The target is bacterial nitrous-oxide reductase.

Target sequence: MFADAVKQAKADGINLEGDSKVIRDGNKVRVYMTSTAPAYGLEQFQVKQGDQVTVYITNIDAVEDLTHGFAITNYGINMEVAPMATASVSFSADKAGVYWYYCSWFCHAMHMEMKGRMLVEPRTA

Starting binder: DREIRELRRELQELFQQQEQVLDEYPALIDSPDDDPEAVLARNKRRVDAALSDILARSQEVYEELEEELRRRGLRRRRRRRRRR

The two are predicted to dock like this:
């Protein structure tokens, strides 16, 4: 998984530790963001209903026990990202709407500020 | 000890309350006429309002927890050692 993320990021021209952005490859969407308490590298991102989404979270906190979470409960997503590592999750964005993502791990005094929004636009055409 | 456990418990409860807010407020987009920017802004305002007291209380509890931990450390031997 981590090695796969490095390979994919290289193919996309992404510096995992420095870049937070969305890469669209047809209906495959790869979302890259860093996690550094008290924030993710993106406060929001947007996809279309039916997109095949992969989210790559790179934890750039060097503190040895500072694990971050990434959860979108209404999509059944809850993953942990170890310090200095990248984790990823893939899902189909099949429910339109605004869904919050947040750190599900108590990682920092201000961890409750680690959150953002995924907008899933309805398909209209 | 007991005070520390109570403060930690309160923080955990506040964390759970935040999760409930974040999980409860997905904004559905039912119509292609909905403006995504307006939906995003309205949802954020609702959630921020719902979290306001939770976040404020969390900061207070965290500060009290830090003070209690410091007070217990200050009751150890370091304060009175001036020379060896």
């Amino acid at each position: 998984m981590f090695a796969d993320a490095v390979k994919q990021a290289k193919a996309d021209g992404i510096n995992l530790e420095g870049d937070s952005k969305v890469i669209r490859d047809g209906n495959k969407v790869r979302v890259y963001m860093t996690s550094t308490a008290p924030a993710y590298g993106l406060e929001q991102f947007q996809v279309k209903q039916g997109d095949q989404v992969t989210v790559y979270i790179t934890n750039i906190d060097a503190v040895e026990d500072l694990t971050h979470g990434f959860a979108i409960t209404n999509y059944g997503i809850n993953m942990e990202v170890a310090p200095m590592a990248t984790a990823s999750v893939s899902f189909s964005a099949d429910k339109a709407g605004v869904y919050w993502y947040y750190c599900s791990w108590f990682c920092h005094a201000m961890h409750m500020e680690m959150k953002g929004r995924m907008l899933v636009e309805p398909r209209t055409a | 000890d007991r005070e520390i456990r109570e403060l930690r418990r309160e923080l955990q409860e506040l964390f759970q309350q935040q999760e409930q807010v974040l999980d409860e407020y997905p904004a559905l987009i039912d119509s292609p006429d909905d403006d995504p920017e307006a939906v995003l802004a309205r949802n954020k305002r609702r959630v921020d309002a719902a979290l306001s007291d939770i976040l404020a209380r969390s900061q207070e509890v965290y500060e009290e927890l830090e003070e209690e931990l410091r007070r217990r450390g200050l009751r150890r031997r370091r304060r009175r050692r001036r020379r060896r």

All structures and binding effects here are model predictions, and experiments might show something different.

## Round 1: Leu22Trp/Tyr25Trp/Leu28His/Val47Thr

Could these substitutions cost the binder some of its grip?

Result: Yes, the predicted grip loosens sharply.

In the baseline, our starting binder, Leu22 nestles against the target's Trp100, Tyr102 and Lys115, and Val47 also meets Trp100. The variant cannot be placed reliably. A bulky tryptophan at 22 may crowd this patch, though any of the substitutions could be responsible.

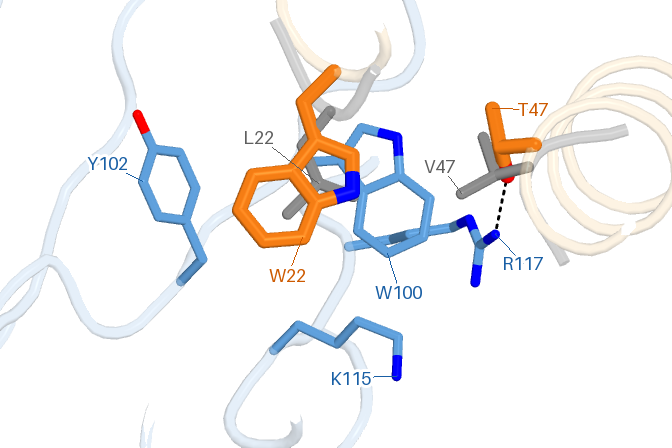
Leu22Trp and Val47Thr, with old side chains gray, new ones orange, and target Trp100, Tyr102, Lys115 and Arg117 blue. In every panel, a dashed line is a polar contact in that particular model; some don't hold up in repeat predictions, and the text doesn't count them.

## Round 2: Arg80Pro

If the Arg80Pro variant were made, would it lose grip?

Result: No, its predicted grip stays about the same.

Position 80 lies in the binder's tail, where neither arginine nor proline keeps hold of the target. The baseline stays.

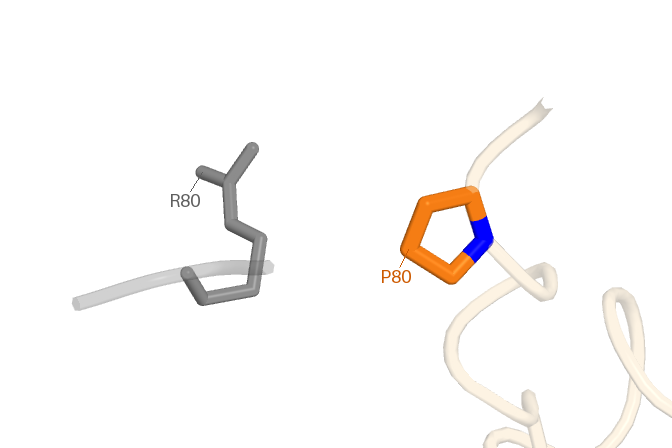
Arg80Pro, with no target residue close enough to draw.

## Round 3: Ala27Val/Ile29Lys/Lys44Asn/Leu51Phe

Is this combination likely to strengthen binding?

Result: No, it is predicted to weaken it greatly.

In the baseline's central loop, Ala27 forms a backbone hydrogen bond with target Val98, while Ile29 rests on target Gly97 and Pro122. On the second helix, Lys44 and Leu51 meet target Arg117 and Lys115, respectively. No dependable binding arrangement emerges for the variant; extra bulk and charge in the loop are possible causes.

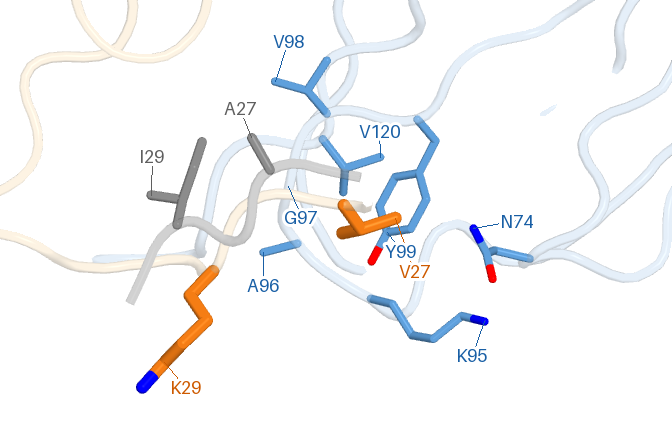
Ala27Val and Ile29Lys overlaid on the baseline pose, near target Gly97, Val98 and Tyr99.

## Round 4: Leu14Lys/Ile29Val/Pro36Gly/Lys44Leu

True or false: this variant would outperform the baseline in binding.

Result: False, it is predicted to fall far short.

Binder Leu14 and Pro36 only graze the target, whereas Ile29 and Lys44 sit against it. The variant's placement is uncertain. Shortening residue 29 could reduce packing, and trading rigid proline for glycine could loosen the second helix, but neither is tested alone.

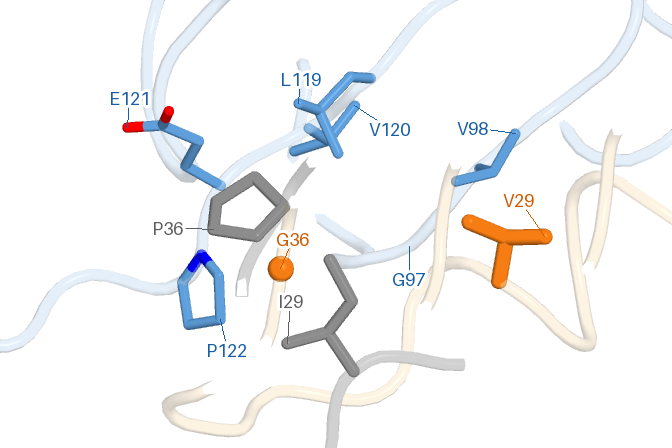
Ile29Val and Pro36Gly overlaid on the baseline pose, near target Gly97, Leu119, Glu121 and Pro122.

## Round 5: Arg78Asn

Does Arg78Asn cost us anything in binding?

Result: No real cost; predicted binding holds.

This tail position has no lasting target contact before or after. Binder Leu55 slips away from target Met112 with little apparent consequence, and the baseline is unchanged.

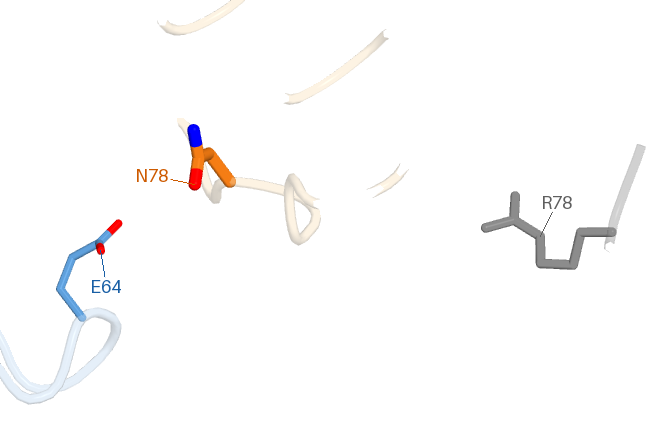
Arg78Asn, shown with target Glu64.

## Round 6: Val47Phe

Could Val47Phe cost the binder some of its grip?

Result: Yes, the modelled grip loosens.

Both side chains reach from the second helix to target Trp100. With phenylalanine, however, binder Asn43 loses its hydrogen bond to that tryptophan, and binder Lys44 leaves target Arg117. The larger ring probably displaces its neighbors, and new contacts elsewhere do not compensate.

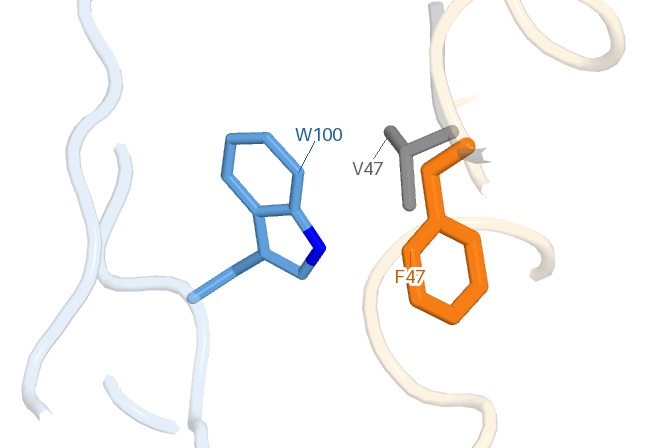
Val47Phe beside target Trp100.

## Round 7: Pro26Gln

If the Pro26Gln variant were made, would it lose grip?

Result: Yes, its grip is expected to loosen greatly.

Binder Pro26 lies against target Tyr99, and this substitution alone leaves no convincing complex. Proline suits an aromatic surface and restricts backbone motion, so flexible, polar glutamine may sacrifice both packing and loop shape.

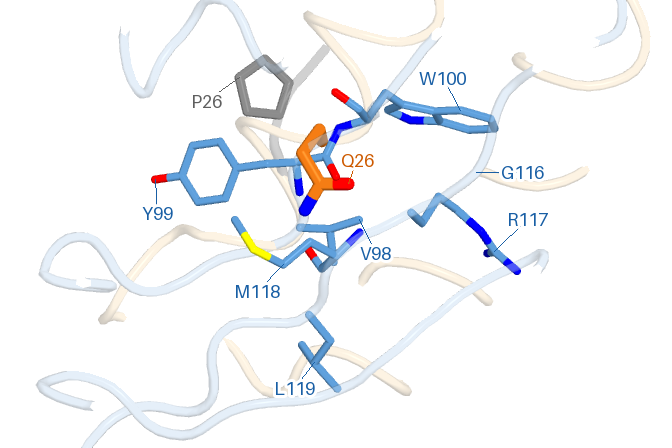
Pro26Gln overlaid on the baseline pose, near target Val98, Tyr99 and Trp100.

## Round 8: Leu40Ser

Is Leu40Ser likely to strengthen binding?

Result: Yes, stronger binding is predicted.

On the second helix, Leu40 touches target Val98, Arg117 and Leu119. Serine keeps the Val98 and Leu119 contacts and the backbone hydrogen bond to Arg117, while adding hydrogen bonds to target Gln44 and Arg117. Binder Glu37 now bonds to Gln44 too. A small hydroxyl group seems to suit this partly polar surface, and the variant becomes the baseline.

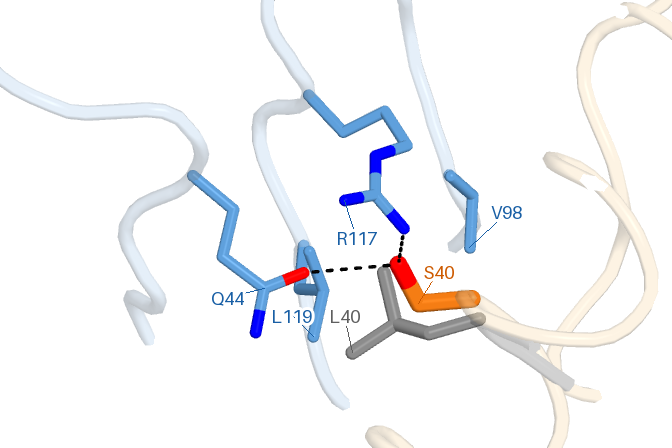
Leu40Ser among target Gln44, Val98, Arg117 and Leu119.

## Round 9: Phe15Glu/Leu22Ile/Asp23His/Val47Arg

True or false: this variant would bind better than the new baseline.

Result: False, it is predicted to do far worse.

Binder Phe15 contacts target Phe106 and Met112, binder Leu22 and Val47 share target Trp100, and binder Asp23 hydrogen-bonds to target Thr73 and Tyr102. The variant has no trustworthy placement. Putting charges on hydrophobic patches may hurt, as may losing the aspartate's bonds.

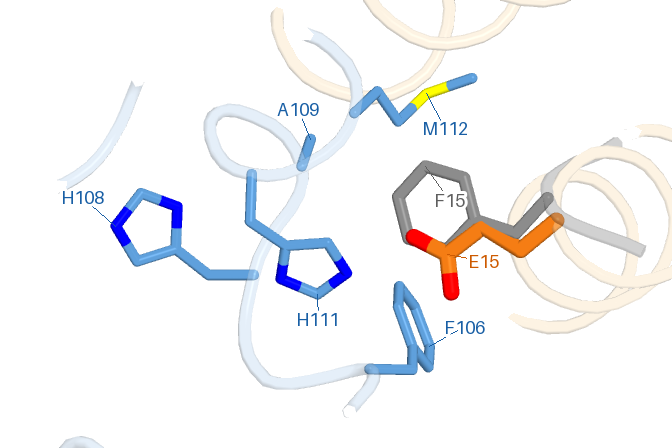
Phe15Glu overlaid on the baseline pose, near target Phe106, His111 and Met112.

## Round 10: Gln18Trp/Leu28Pro/Lys44Ala/Arg78Asn

Does this set cost us anything in binding?

Result: No, it gains predicted binding.

On the first helix, Gln18 touches target Met112 and hydrogen-bonds to its backbone. Tryptophan, also a hydrogen bond donor, preserves both interactions and extends its broad ring to target Tyr102 and Lys115.

Binder Ala44 still meets target Trp100 and Arg117, Pro28 skims target Gly97 as leucine did, and position 78 stays free. Trp18 is a plausible contributor, but its effect is not isolated. All four substitutions enter the baseline.

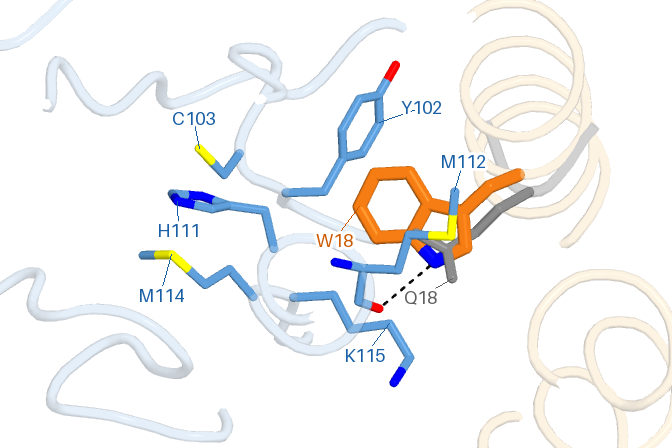
Gln18Trp with target Tyr102, Met112 and Lys115.

## Round 11: Phe15His/Leu22Met/Tyr62Phe/Arg80Leu

Could these substitutions cost the binder some grip?

Result: Yes, the computed grip loosens greatly.

Binder residue 15 shifts from target Ser104 and Trp105 to Phe106 and Met112, and residue 62 from target Ala109 to His108. Met22 keeps leucine's partners, and Leu80 picks up target Leu66. Meanwhile, binder Trp18 and Asp23 lose packing against target Lys115 and Tyr102, respectively, suggesting a less snug first helix.

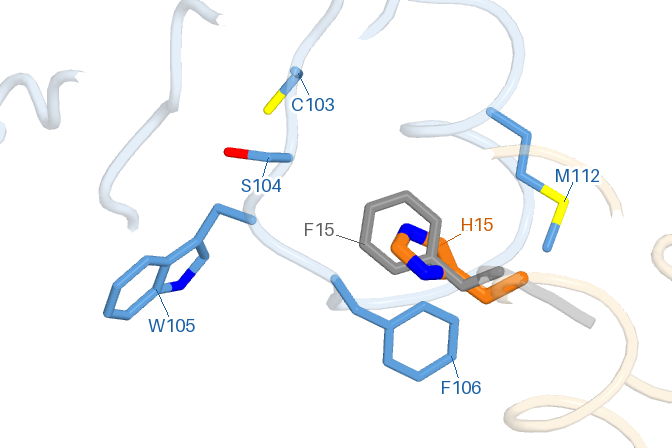
Phe15His with target Ser104, Trp105, Phe106 and Met112.

## Round 12: Arg79Phe

If the Arg79Phe variant were made, would it lose grip?

Result: No, its modelled grip is essentially unchanged.

Arginine has no stable partner here, whereas phenylalanine reaches target Phe106. A contact from a presumably floppy tail may be worth little, and the substitution is not kept.

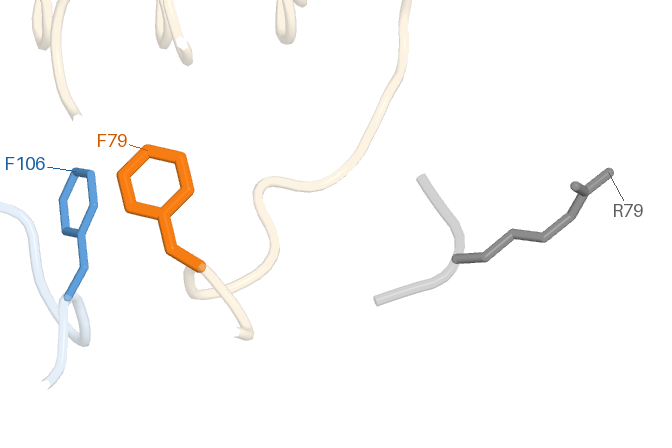
Arg79Phe beside target Phe106.

## Round 13: Tyr25Trp/Val39Leu/Ser40Tyr/Tyr62Thr

Is this combination likely to strengthen binding?

Result: No, much weaker binding is predicted.

Tyrosine at 40 gives up serine's side-chain hydrogen bonds to target Gln44 and Arg117, and binder Glu37 loses its Gln44 bond too. Residue 25 loses its backbone bond to target Trp100, while residues 39 and 62 now only brush target Val98 and Ala109. The broken polar network probably contributes, though the causes cannot be separated.

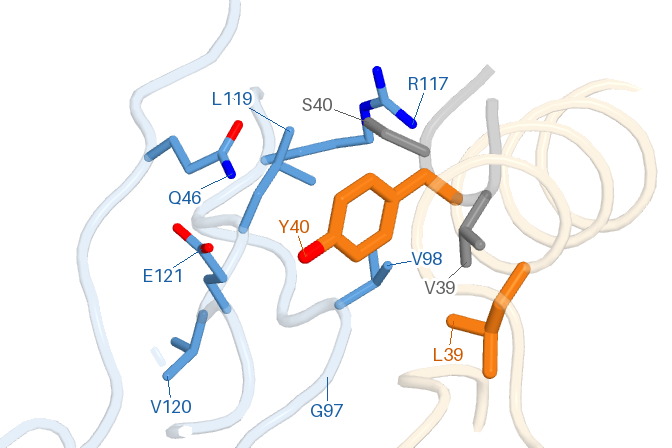
Ser40Tyr and Val39Leu near target Val98, Arg117 and Leu119.

## Round 14: Ala27Leu

True or false: Ala27Leu would outperform the baseline in binding.

Result: False, it is predicted to underperform by a wide margin.

The loop's backbone hydrogen bond to target Val98 survives, so the contacts do not explain the drop. Leucine may simply be hard to accommodate where the two backbones run so close.

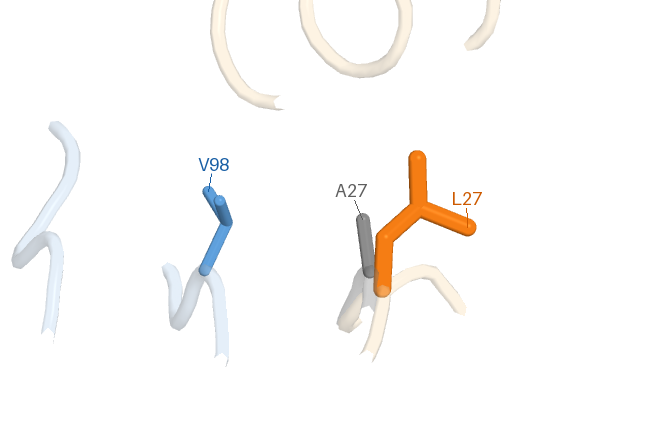
Ala27Leu beside target Val98.

## Round 15: Leu14Gln/Glu19Leu/Tyr62Arg/Arg83Glu

Does this set cost us anything in binding?

Result: Yes, predicted binding drops steeply.

Binder residue 62 moves from target Ala109 to Met110. Residue 19 still meets target Tyr102, 14 stays marginal, and 83 stays unengaged. Although contacts appear elsewhere, binder Asp23 loses its backbone bond to target Asn74 and its packing against Tyr102, and binder Ile29 leaves target Val98. These indirect losses may matter most.

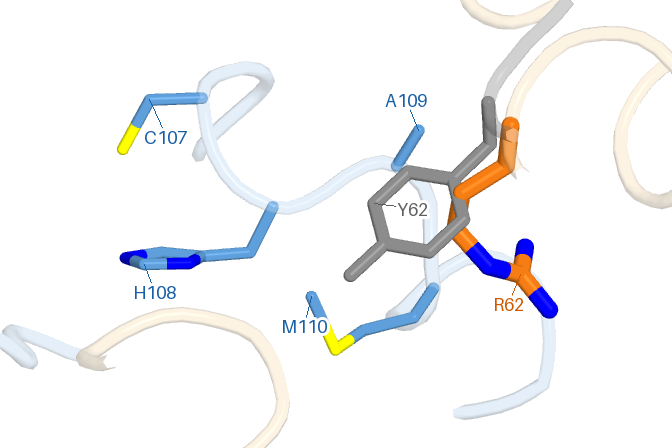
Tyr62Arg near target His108, Ala109 and Met110.

## Round 16: Asn43Ser

Could Asn43Ser cost the binder some of its grip?

Result: Yes, the predicted grip loosens.

Both side chains hydrogen-bond from the second helix to target Trp100, so the contacts offer no clear explanation. The shorter serine may make that bond with poorer geometry.

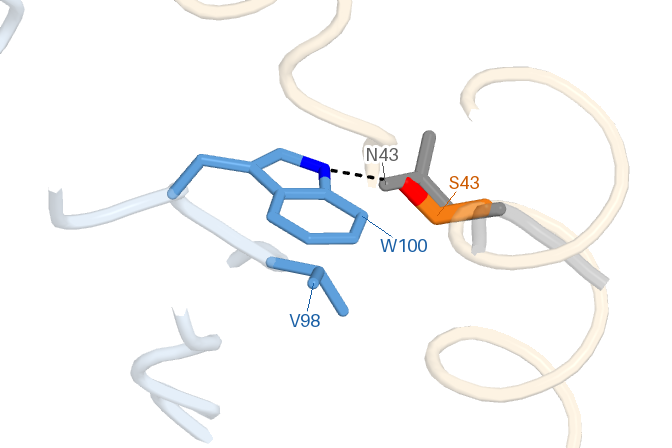
Asn43Ser with target Val98 and Trp100.

## What this target wants

The best design comes from round 10 and carries Gln18Trp/Leu28Pro/Leu40Ser/Lys44Ala/Arg78Asn. It is predicted to bind far better than the starting binder.

Final binder: DREIRELRRELQELFQQWEQVLDEYPAPIDSPDDDPEAVSARNARRVDAALSDILARSQEVYEELEEELRRRGLRRRNRRRRRR

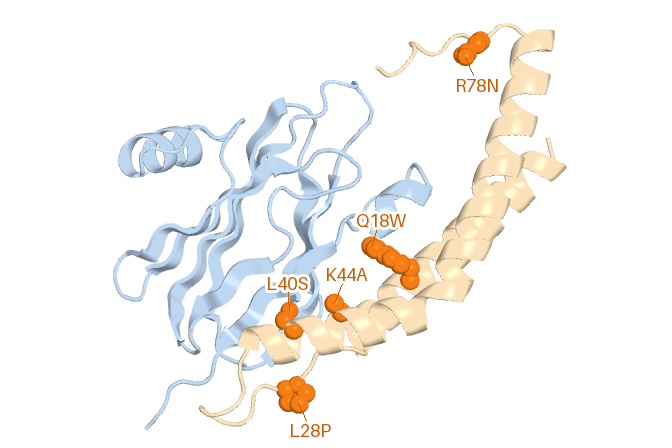
The final complex, with the target pale blue, the binder pale orange and the changed side chains as orange spheres.

On the binder's first helix, the predictions favor hydrophobic coverage of the target surface around Trp100, Tyr102, Trp105 and Met112. Binder Phe15, Trp18 and Leu22 provide it, while Asp23 adds hydrogen bonds, although these positions are only tested in combinations.

In the central loop, they favor rigid proline at 26 and small alanine at 27, close against target Tyr99 and Val98. On the second helix, they favor serine at 40 to bond with target Gln44 and Arg117, plus asparagine at 43 and compact valine at 47 beside target Trp100.

They argue against extra bulk at binder positions 27 and 47 and, less directly, against a large ring at 40 or charges at 15 and 47. Single substitutions in the tail make little predicted difference.